This site asks a binder to cover a greasy stretch of helix while accommodating the charged side chains and proline-rich loop beside it. Burying nonpolar surface is generally favorable, but burying a charge without a partner is costly.

The target is a peptidyl-prolyl cis-trans isomerase from Bacteroidales: MLVNRKKNWWIMACILLLASCTEPTPQNPTNKLVSTDSVQQNLLLLNQAFVALEQQEINEYIAQHRLNVHLSENGYWYRIDKRGTGNTLKANQLVTIEYYLELLDGTLCYSSEKNGIKQFRVGKFEVEKGLDDFMLLLSLGAEATCIIPSYLAHGVVGDRNCIPPRTPIIYRIKVISIKDN

The starting design, and first baseline, is a 68-residue minibinder: SSKKYRLLKGVVVVGSKDRLERELEIVVDFLENMLDSGEIPAFEVEVEKNEDGYYEITYYLLVEEDEQ

In silico complex, binder last:
Amino acid sequence: MLVNRKKNWWIMACILLLASCTEPTPQNPTNKLVSTDSVQQNLLLLNQAFVALEQQEINEYIAQHRLNVHLSENGYWYRIDKRGTGNTLKANQLVTIEYYLELLDGTLCYSSEKNGIKQFRVGKFEVEKGLDDFMLLLSLGAEATCIIPSYLAHGVVGDRNCIPPRTPIIYRIKVISIKDN
Amino acid sequence: SSKKYRLLKGVVVVGSKDRLERELEIVVDFLENMLDSGEIPAFEVEVEKNEDGYYEITYYLLVEEDEQ
Repeated sequence: MLVNRKKNWWIMACILLLASCTEPTPQNPTNKLVSTDSVQQNLLLLNQAFVALEQQEINEYIAQHRLNVHLSENGYWYRIDKRGTGNTLKANQLVTIEYYLELLDGTLCYSSEKNGIKQFRVGKFEVEKGLDDFMLLLSLGAEATCIIPSYLAHGVVGDRNCIPPRTPIIYRIKVISIKDN
Repeated sequence: SSKKYRLLKGVVVVGSKDRLERELEIVVDFLENMLDSGEIPAFEVEVEKNEDGYYEITYYLLVEEDEQ
């Protein structure tokens, strides 16, 4: 599908020719045309619009399922169903969890039953950033749920398997064991 | 002196087919606003499937460069 809009038809012809000859240009320094700065601002706003669309999809899911979740400072939503015992996890501890990973449409992508128990060092980027951050709120034996937006998960490309591009994920987890360095 | 244009390109990968219309509308609306306001003289948007079977919204716009 092709969408083409232009003020002048000869400028459209230049677009096709320039696509092979032009190079990206860094932003002009000082006292440049306002239109150049406005274009960059609009492209930033476009990106923000996609972030907002995903947040709206998450909020609709929360409302539809009547979930009692909190929005974290880092941008994921969470609920702790069972607190567990002892101190909360700290960076560099080795944690083992049972889990389910689902999409907003109910697709079950991964689980500890199908894919094995997940074990990783907290804060070492071995898992999605949102999960890594969420673990710091949990203690041994905790049972919890989090909804992680794509920018804290698998981003614009997804995982090239079950998780599509720009798709939030839902973890349901249980903290099974914690080991120090 | 002549006017020069810089081509900017962007890509939005659509996570599922049912999101295509809404996400395409967002892209086109932003570009049309820039066209109507005079910030850009032209844009083009293409939609094609990639090798993984996802739709990609590719957009191009011309930005006028300062001749200084």

All structures and binding outcomes here are predictions, with no measured affinities behind them. Residues belong to the binder unless marked as the target's.

## Mutant 1

Isoleucine goes in place of Arg6 and leucine in place of Glu65, neither of which steadily touches the target. Predicted affinity falls sharply. The model finds no reliable binding position, which the contacts do not explain. The baseline stays.

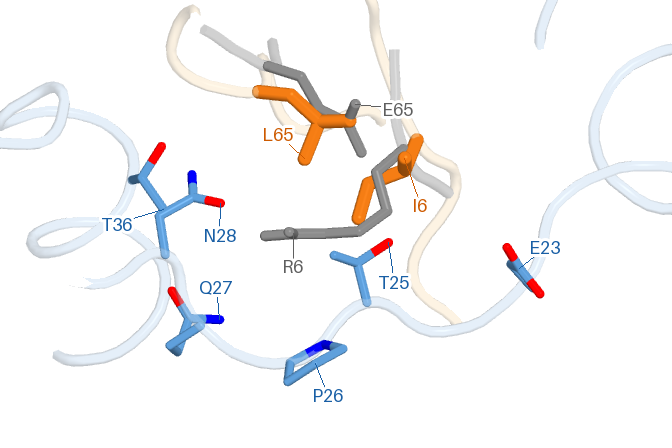
Isoleucine in place of Arg6 and leucine in place of Glu65, overlaid on the baseline near target Thr25, Pro26 and Gln27, with old side chains gray, new ones orange and target residues blue. Throughout, dashed lines are the polar contacts of just the one model drawn; a bond that most other predictions lack is treated as absent in the text.

## Mutant 2

This mutant has leucine in place of Glu44, which rests on target Met12, and valine in place of Tyr59, which contacts target Leu46. By the model, it is far less likely to bind, and it is dropped. No convincing complex forms; losing the large tyrosine ring may contribute.

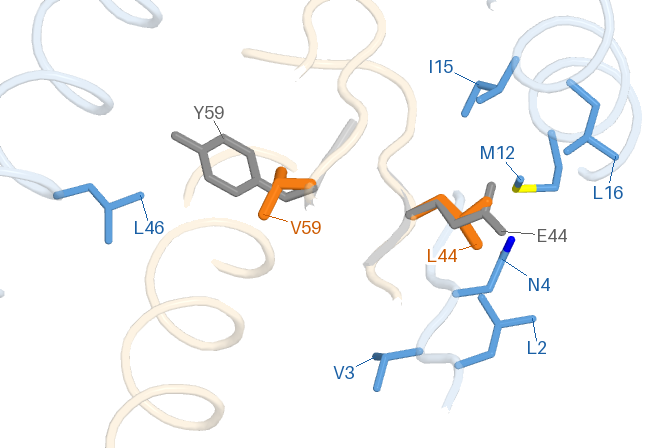
Leucine in place of Glu44 and valine in place of Tyr59, overlaid near target Met12 and Leu46.

## Mutant 3

Serine goes in place of Ala42, a strand residue against target Lys6, Ile11 and Ile15. Predicted affinity holds about steady, so alanine stays. The binder shifts, serine only grazes target Leu16, and Met34 leaves target Val39, apparently at little net cost.

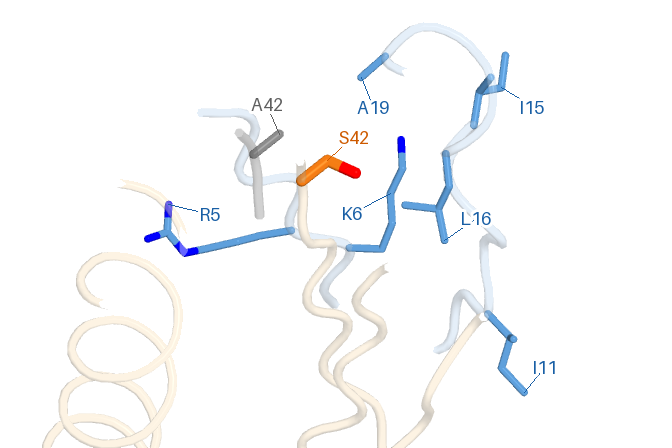
Serine in place of Ala42, near target Lys6, Ile11, Ile15 and Leu16.

## Mutant 4

Proline goes in place of Gly15, which brushes target Pro164 to Arg166, and aspartate in place of Glu32, which forms a salt bridge with target Arg5. Predicted affinity rises, making this the baseline. Proline also brushes target Thr167, aspartate has no steady partner, and Arg19 loses its hydrogen bond to the backbone of target Arg166. Contacts hardly explain the gain, though proline may stiffen its loop.

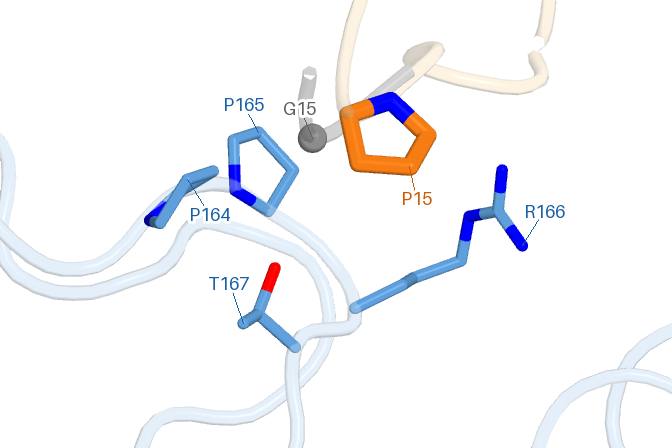
Proline in place of Gly15, beside target Pro164 to Thr167.

## Mutant 5

The change is glutamine in place of Glu23, a helix residue that lies on target Phe50 and pairs with target Arg166. The mutant is less likely to bind, by the model, and is set aside. Glutamine touches target Phe50 and Leu53, and the shifted binder gains hydrogen bonds from Arg19 but loses the salt bridge between Asp52 and target Arg160. Glutamine perhaps gives up its charge pairing for too little in return.

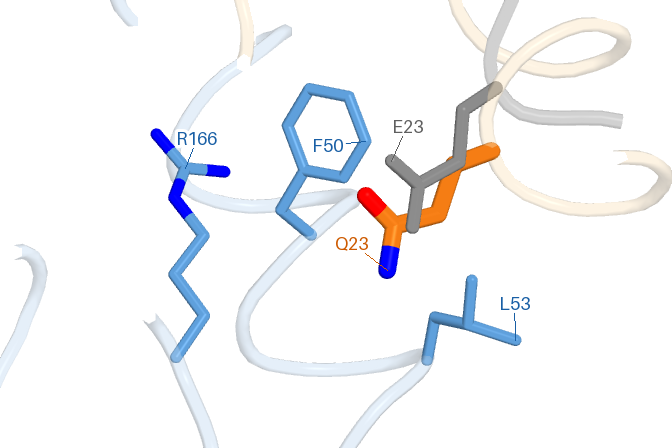
Glutamine in place of Glu23, with target Phe50, Leu53 and Arg166.

## Mutant 6

Phenylalanine goes in place of Pro41 and leucine in place of Val45, strand residues with no steady contact in this baseline. Predicted affinity falls, and neither is kept. The binder moves, with phenylalanine skimming target Lys6, Lys7 and Ile11, and leucine packing and backbone-bonding with target Val3. These added contacts do not explain the decline.

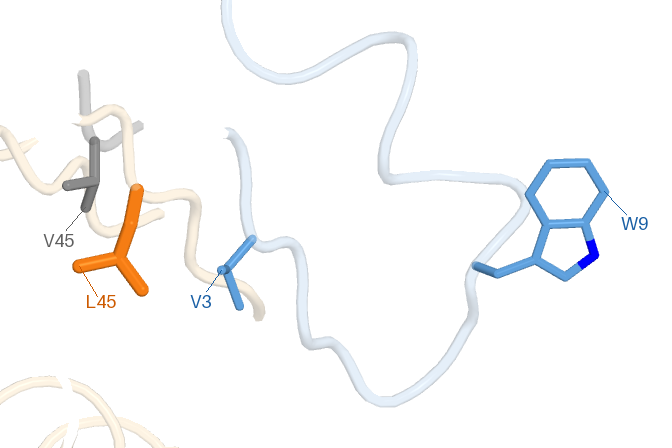
Leucine in place of Val45, near target Val3 and Trp9.

## Mutant 7

Here threonine stands in place of Val13, which contacts target Pro165 and bonds through its backbone to target Arg166, and methionine in place of Val27, which touches target Phe50. By the model, binding becomes more likely, and both changes join the baseline. Threonine preserves valine's contacts, while methionine spans target Phe50 and Leu46, which Tyr59 releases. The longer nonpolar chain plausibly covers the helix better, though its effect is not isolated.

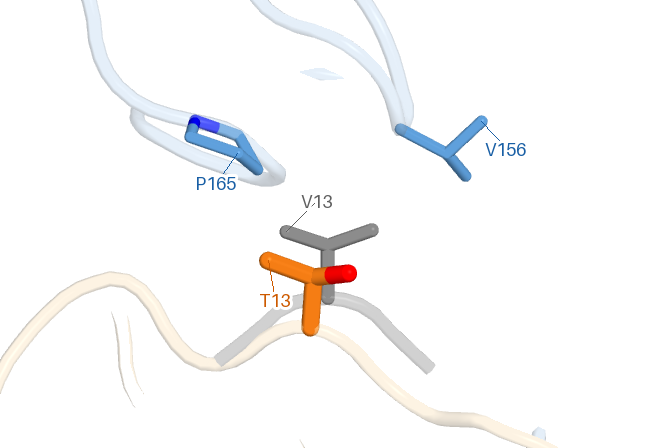
Threonine in place of Val13, near target Val156 and Pro165.

## Mutant 8

Serine again goes in place of Ala42, which now touches target Lys6 and Ile11. Predicted affinity rises, and serine is carried forward. It only grazes target Ile11 and Ile15, but the binder shifts, bringing Lys17 onto target Met1 and losing contacts with target Val3 and Arg5. The contacts give no clear reason; comparison with mutant 3 suggests the effect depends on the surrounding sequence.

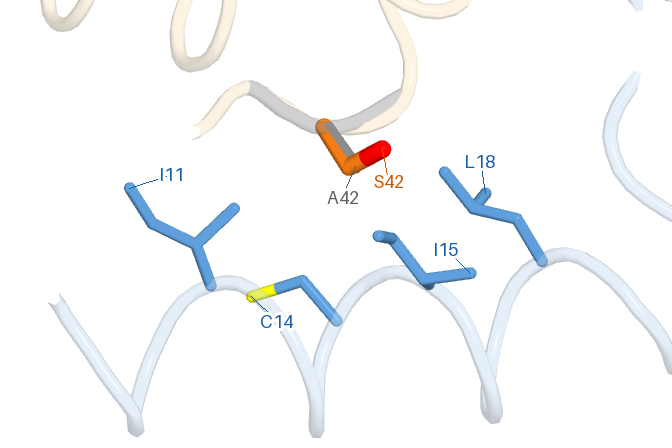
Serine in place of Ala42, with the old binder overlaid, near target Ile11 and Ile15.

## Mutant 9

This mutant carries glutamate in place of Phe30, phenylalanine in place of Glu39 and tryptophan in place of Leu62. The originals respectively cover target Leu45 and Leu46, hydrogen-bond to target Ser38 and Asn42, and touch target Ile15. Predicted affinity falls steeply, and all are discarded. With no credible complex to inspect, a charge facing leucines is only the likeliest suspect.

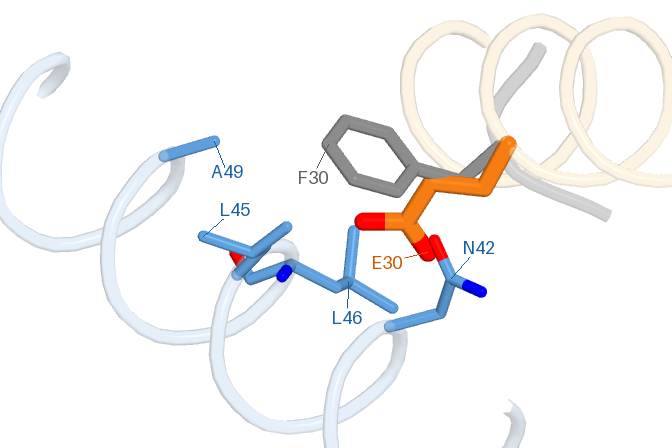
Glutamate in place of Phe30, overlaid near target Leu45, Leu46 and Ala49.

## Mutant 10

Arginine goes in place of Met27, which lies across target Leu46 and Phe50, and tyrosine in place of Glu48, which has no steady contact. The model rates binding far less likely, leaving the baseline intact. It cannot place the binder reliably, perhaps because arginine's charge suits this greasy patch poorly.

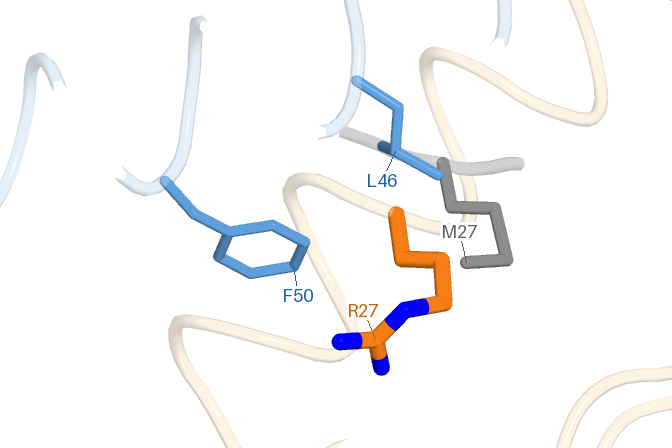
Arginine in place of Met27, with target Leu46 and Phe50.

## Mutant 11

The changes are isoleucine in place of Met34, leucine in place of Tyr55 and glutamine in place of Tyr59. Met34 contacts target Val39 and Asn42, Tyr59 contacts target Leu43, and Tyr55 has no steady partner. Predicted affinity falls a long way, and none is retained. No dependable complex emerges. As in mutant 2, the Tyr59 ring is gone, but other changes cloud its role.

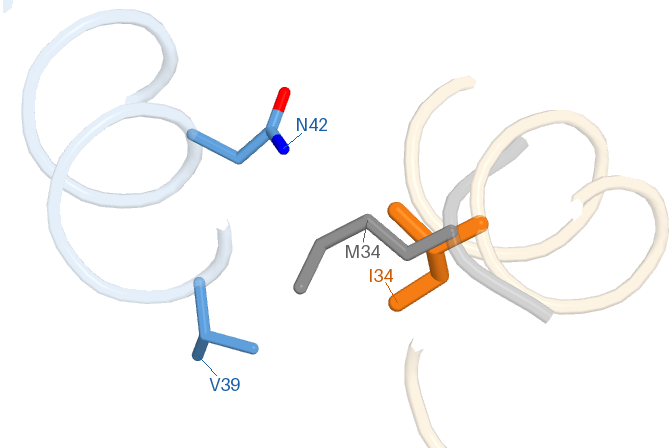
Isoleucine in place of Met34, overlaid near target Val39 and Asn42.

## Mutant 12

Phenylalanine goes in place of Leu31, tyrosine in place of Glu39 and glutamate in place of Pro41. Only Glu39 has steady contacts, hydrogen bonds to target Ser38 and Asn42. The mutant is more likely to bind, by the model, and becomes the baseline. In the shifted complex, phenylalanine reaches target Leu43 and Leu46, tyrosine rests on target Ser38, and glutamate has no steady partner. Extra nonpolar burial may outweigh the lost hydrogen bonds.

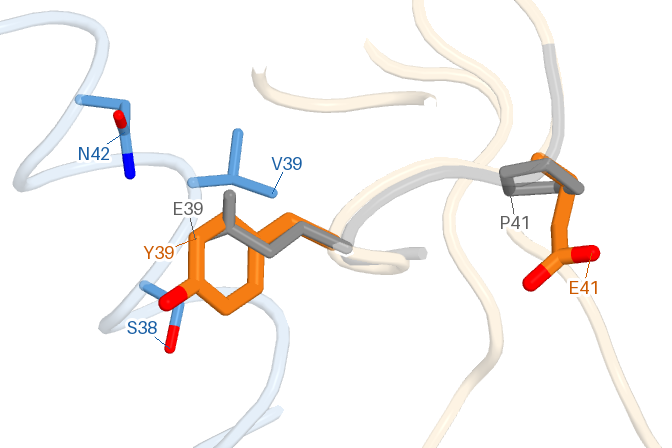
Tyrosine in place of Glu39 and glutamate in place of Pro41, with the old binder overlaid, near target Ser38, Val39 and Asn42.

## Mutant 13

Proline goes in place of both Ser2, which has no steady contact, and Asp66, which skims target Lys32 to Ser35. Predicted affinity falls heavily, so the baseline stands. The binder shifts and neither proline engages the target. So little lost contact hardly explains the result.

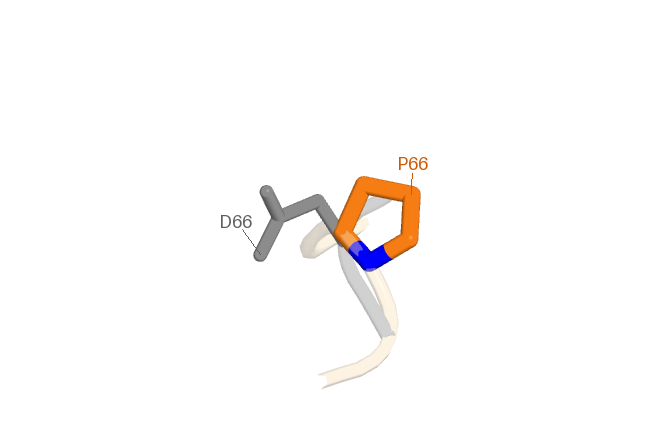
Proline in place of Asp66, with the old binder overlaid and no target residue close enough to draw.

## Mutant 14

Methionine goes in place of Glu23, which now touches target Phe50 and Leu53 and pairs with target Arg166. Predicted affinity is essentially unchanged, and glutamate stays. Methionine lies against target Phe50 and Arg166, while the shifted binder's Phe31 leaves target Leu43. Nonpolar packing may compensate for the salt bridge in a way glutamine could not.

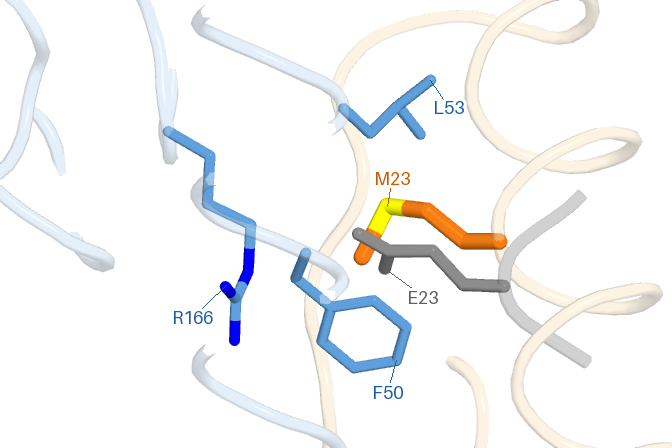
Methionine in place of Glu23, with target Phe50, Leu53 and Arg166.

## Mutant 15

Asparagine goes in place of Arg22, which rests on target Leu53, and aspartate in place of Glu23, the partner of target Phe50, Leu53 and Arg166. Binding becomes far less likely, by the model, and the pair is rejected. The salt bridge survives, but target Leu53 is largely uncovered, Ile26 leaves target Phe50 and Phe31 leaves target Leu43. The shorter side chains probably sacrifice too much packing.

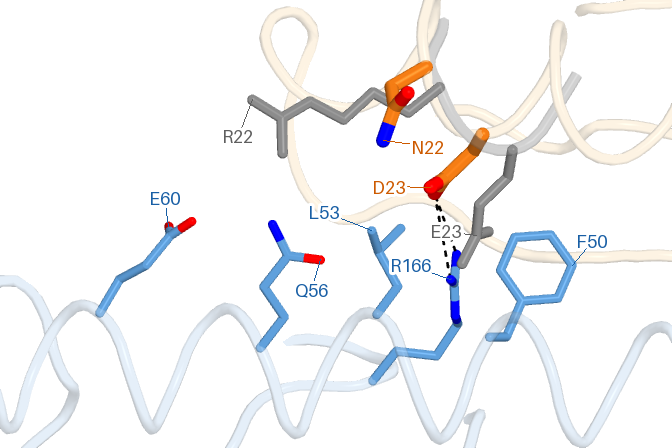
Asparagine in place of Arg22 and aspartate in place of Glu23, near target Phe50, Leu53 and Arg166.

## Mutant 16

This mutant has isoleucine in place of Val47, tyrosine in place of Glu56 and valine in place of Leu61. Only Leu61 steadily touches the target, at Leu43. Predicted affinity falls drastically, and the baseline remains. The binder finds no trustworthy position; shortening Leu61 or disturbing the strands could be responsible.

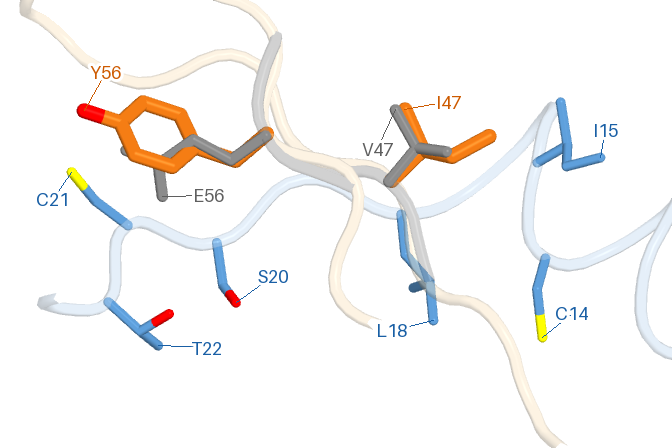
Isoleucine in place of Val47 and tyrosine in place of Glu56, overlaid near target Cys14, Ile15 and Leu18.

## Mutant 17

Asparagine goes in place of Ser37, a helix residue without steady contacts. The mutant is about as likely to bind, by the model, and is not adopted. Asparagine also stays clear of the target, which probably explains this, although a shift pairs Glu41 with target Lys7.

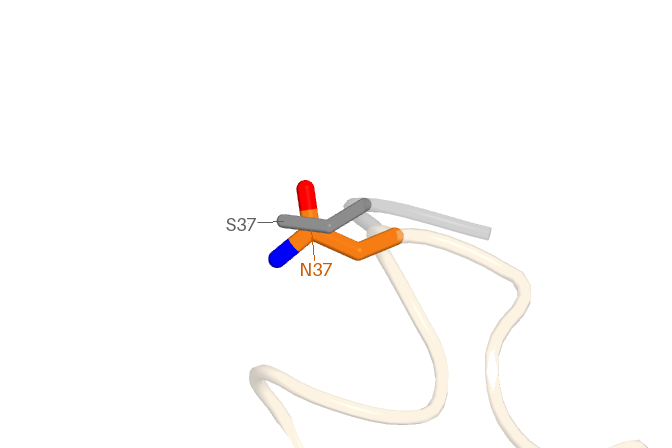
Asparagine in place of Ser37, with no target residue close enough to draw.

## Mutant 18

Arginine goes in place of Lys4, which has no steady contact, and methionine in place of Glu23, which meets target Phe50, Leu53 and Arg166. Predicted affinity stays level, and the baseline is retained. Arginine finds no steady partner and methionine packs as in mutant 14, suggesting the same even trade.

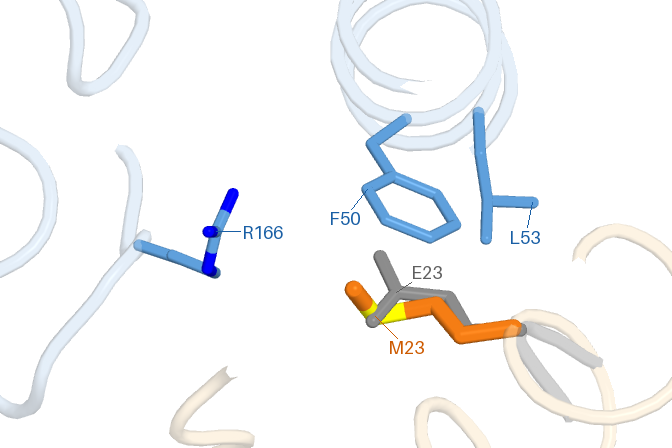
Methionine in place of Glu23, with the old binder overlaid, near target Phe50, Leu53 and Arg166.

## What the target wants

Mutant 12 is the best design, with a confidently modelled interface and predicted affinity far above the start: SSKKYRLLKGVVTVPSKDRLERELEIMVDFFDNMLDSGYIESFEVEVEKNEDGYYEITYYLLVEEDEQ

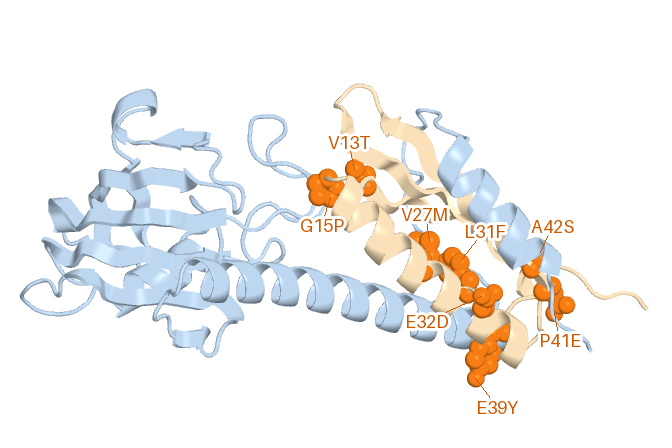
The final complex, with the target pale blue, the binder pale orange and side chains changed from the start as orange spheres.

The predictions favor broad nonpolar cover of the target helix from Val39 to Leu53. Met27, Phe30, Phe31 and Met34 supply large greasy side chains, supported by Val12, Ile26, Tyr59, Leu61 and Val63. Thr13 and Tyr54 rest on the target's proline-rich loop, and Arg19 pairs with target Glu57. Position 23 does about equally well with glutamate or methionine, and less well with glutamine.

The predictions argue against charges at 27 or 30, shortening 22 and 23 together, and shrinking 59 or 61, although each warning comes from combined changes. Even positions with little target contact call for care, since changing them can greatly lower predicted affinity.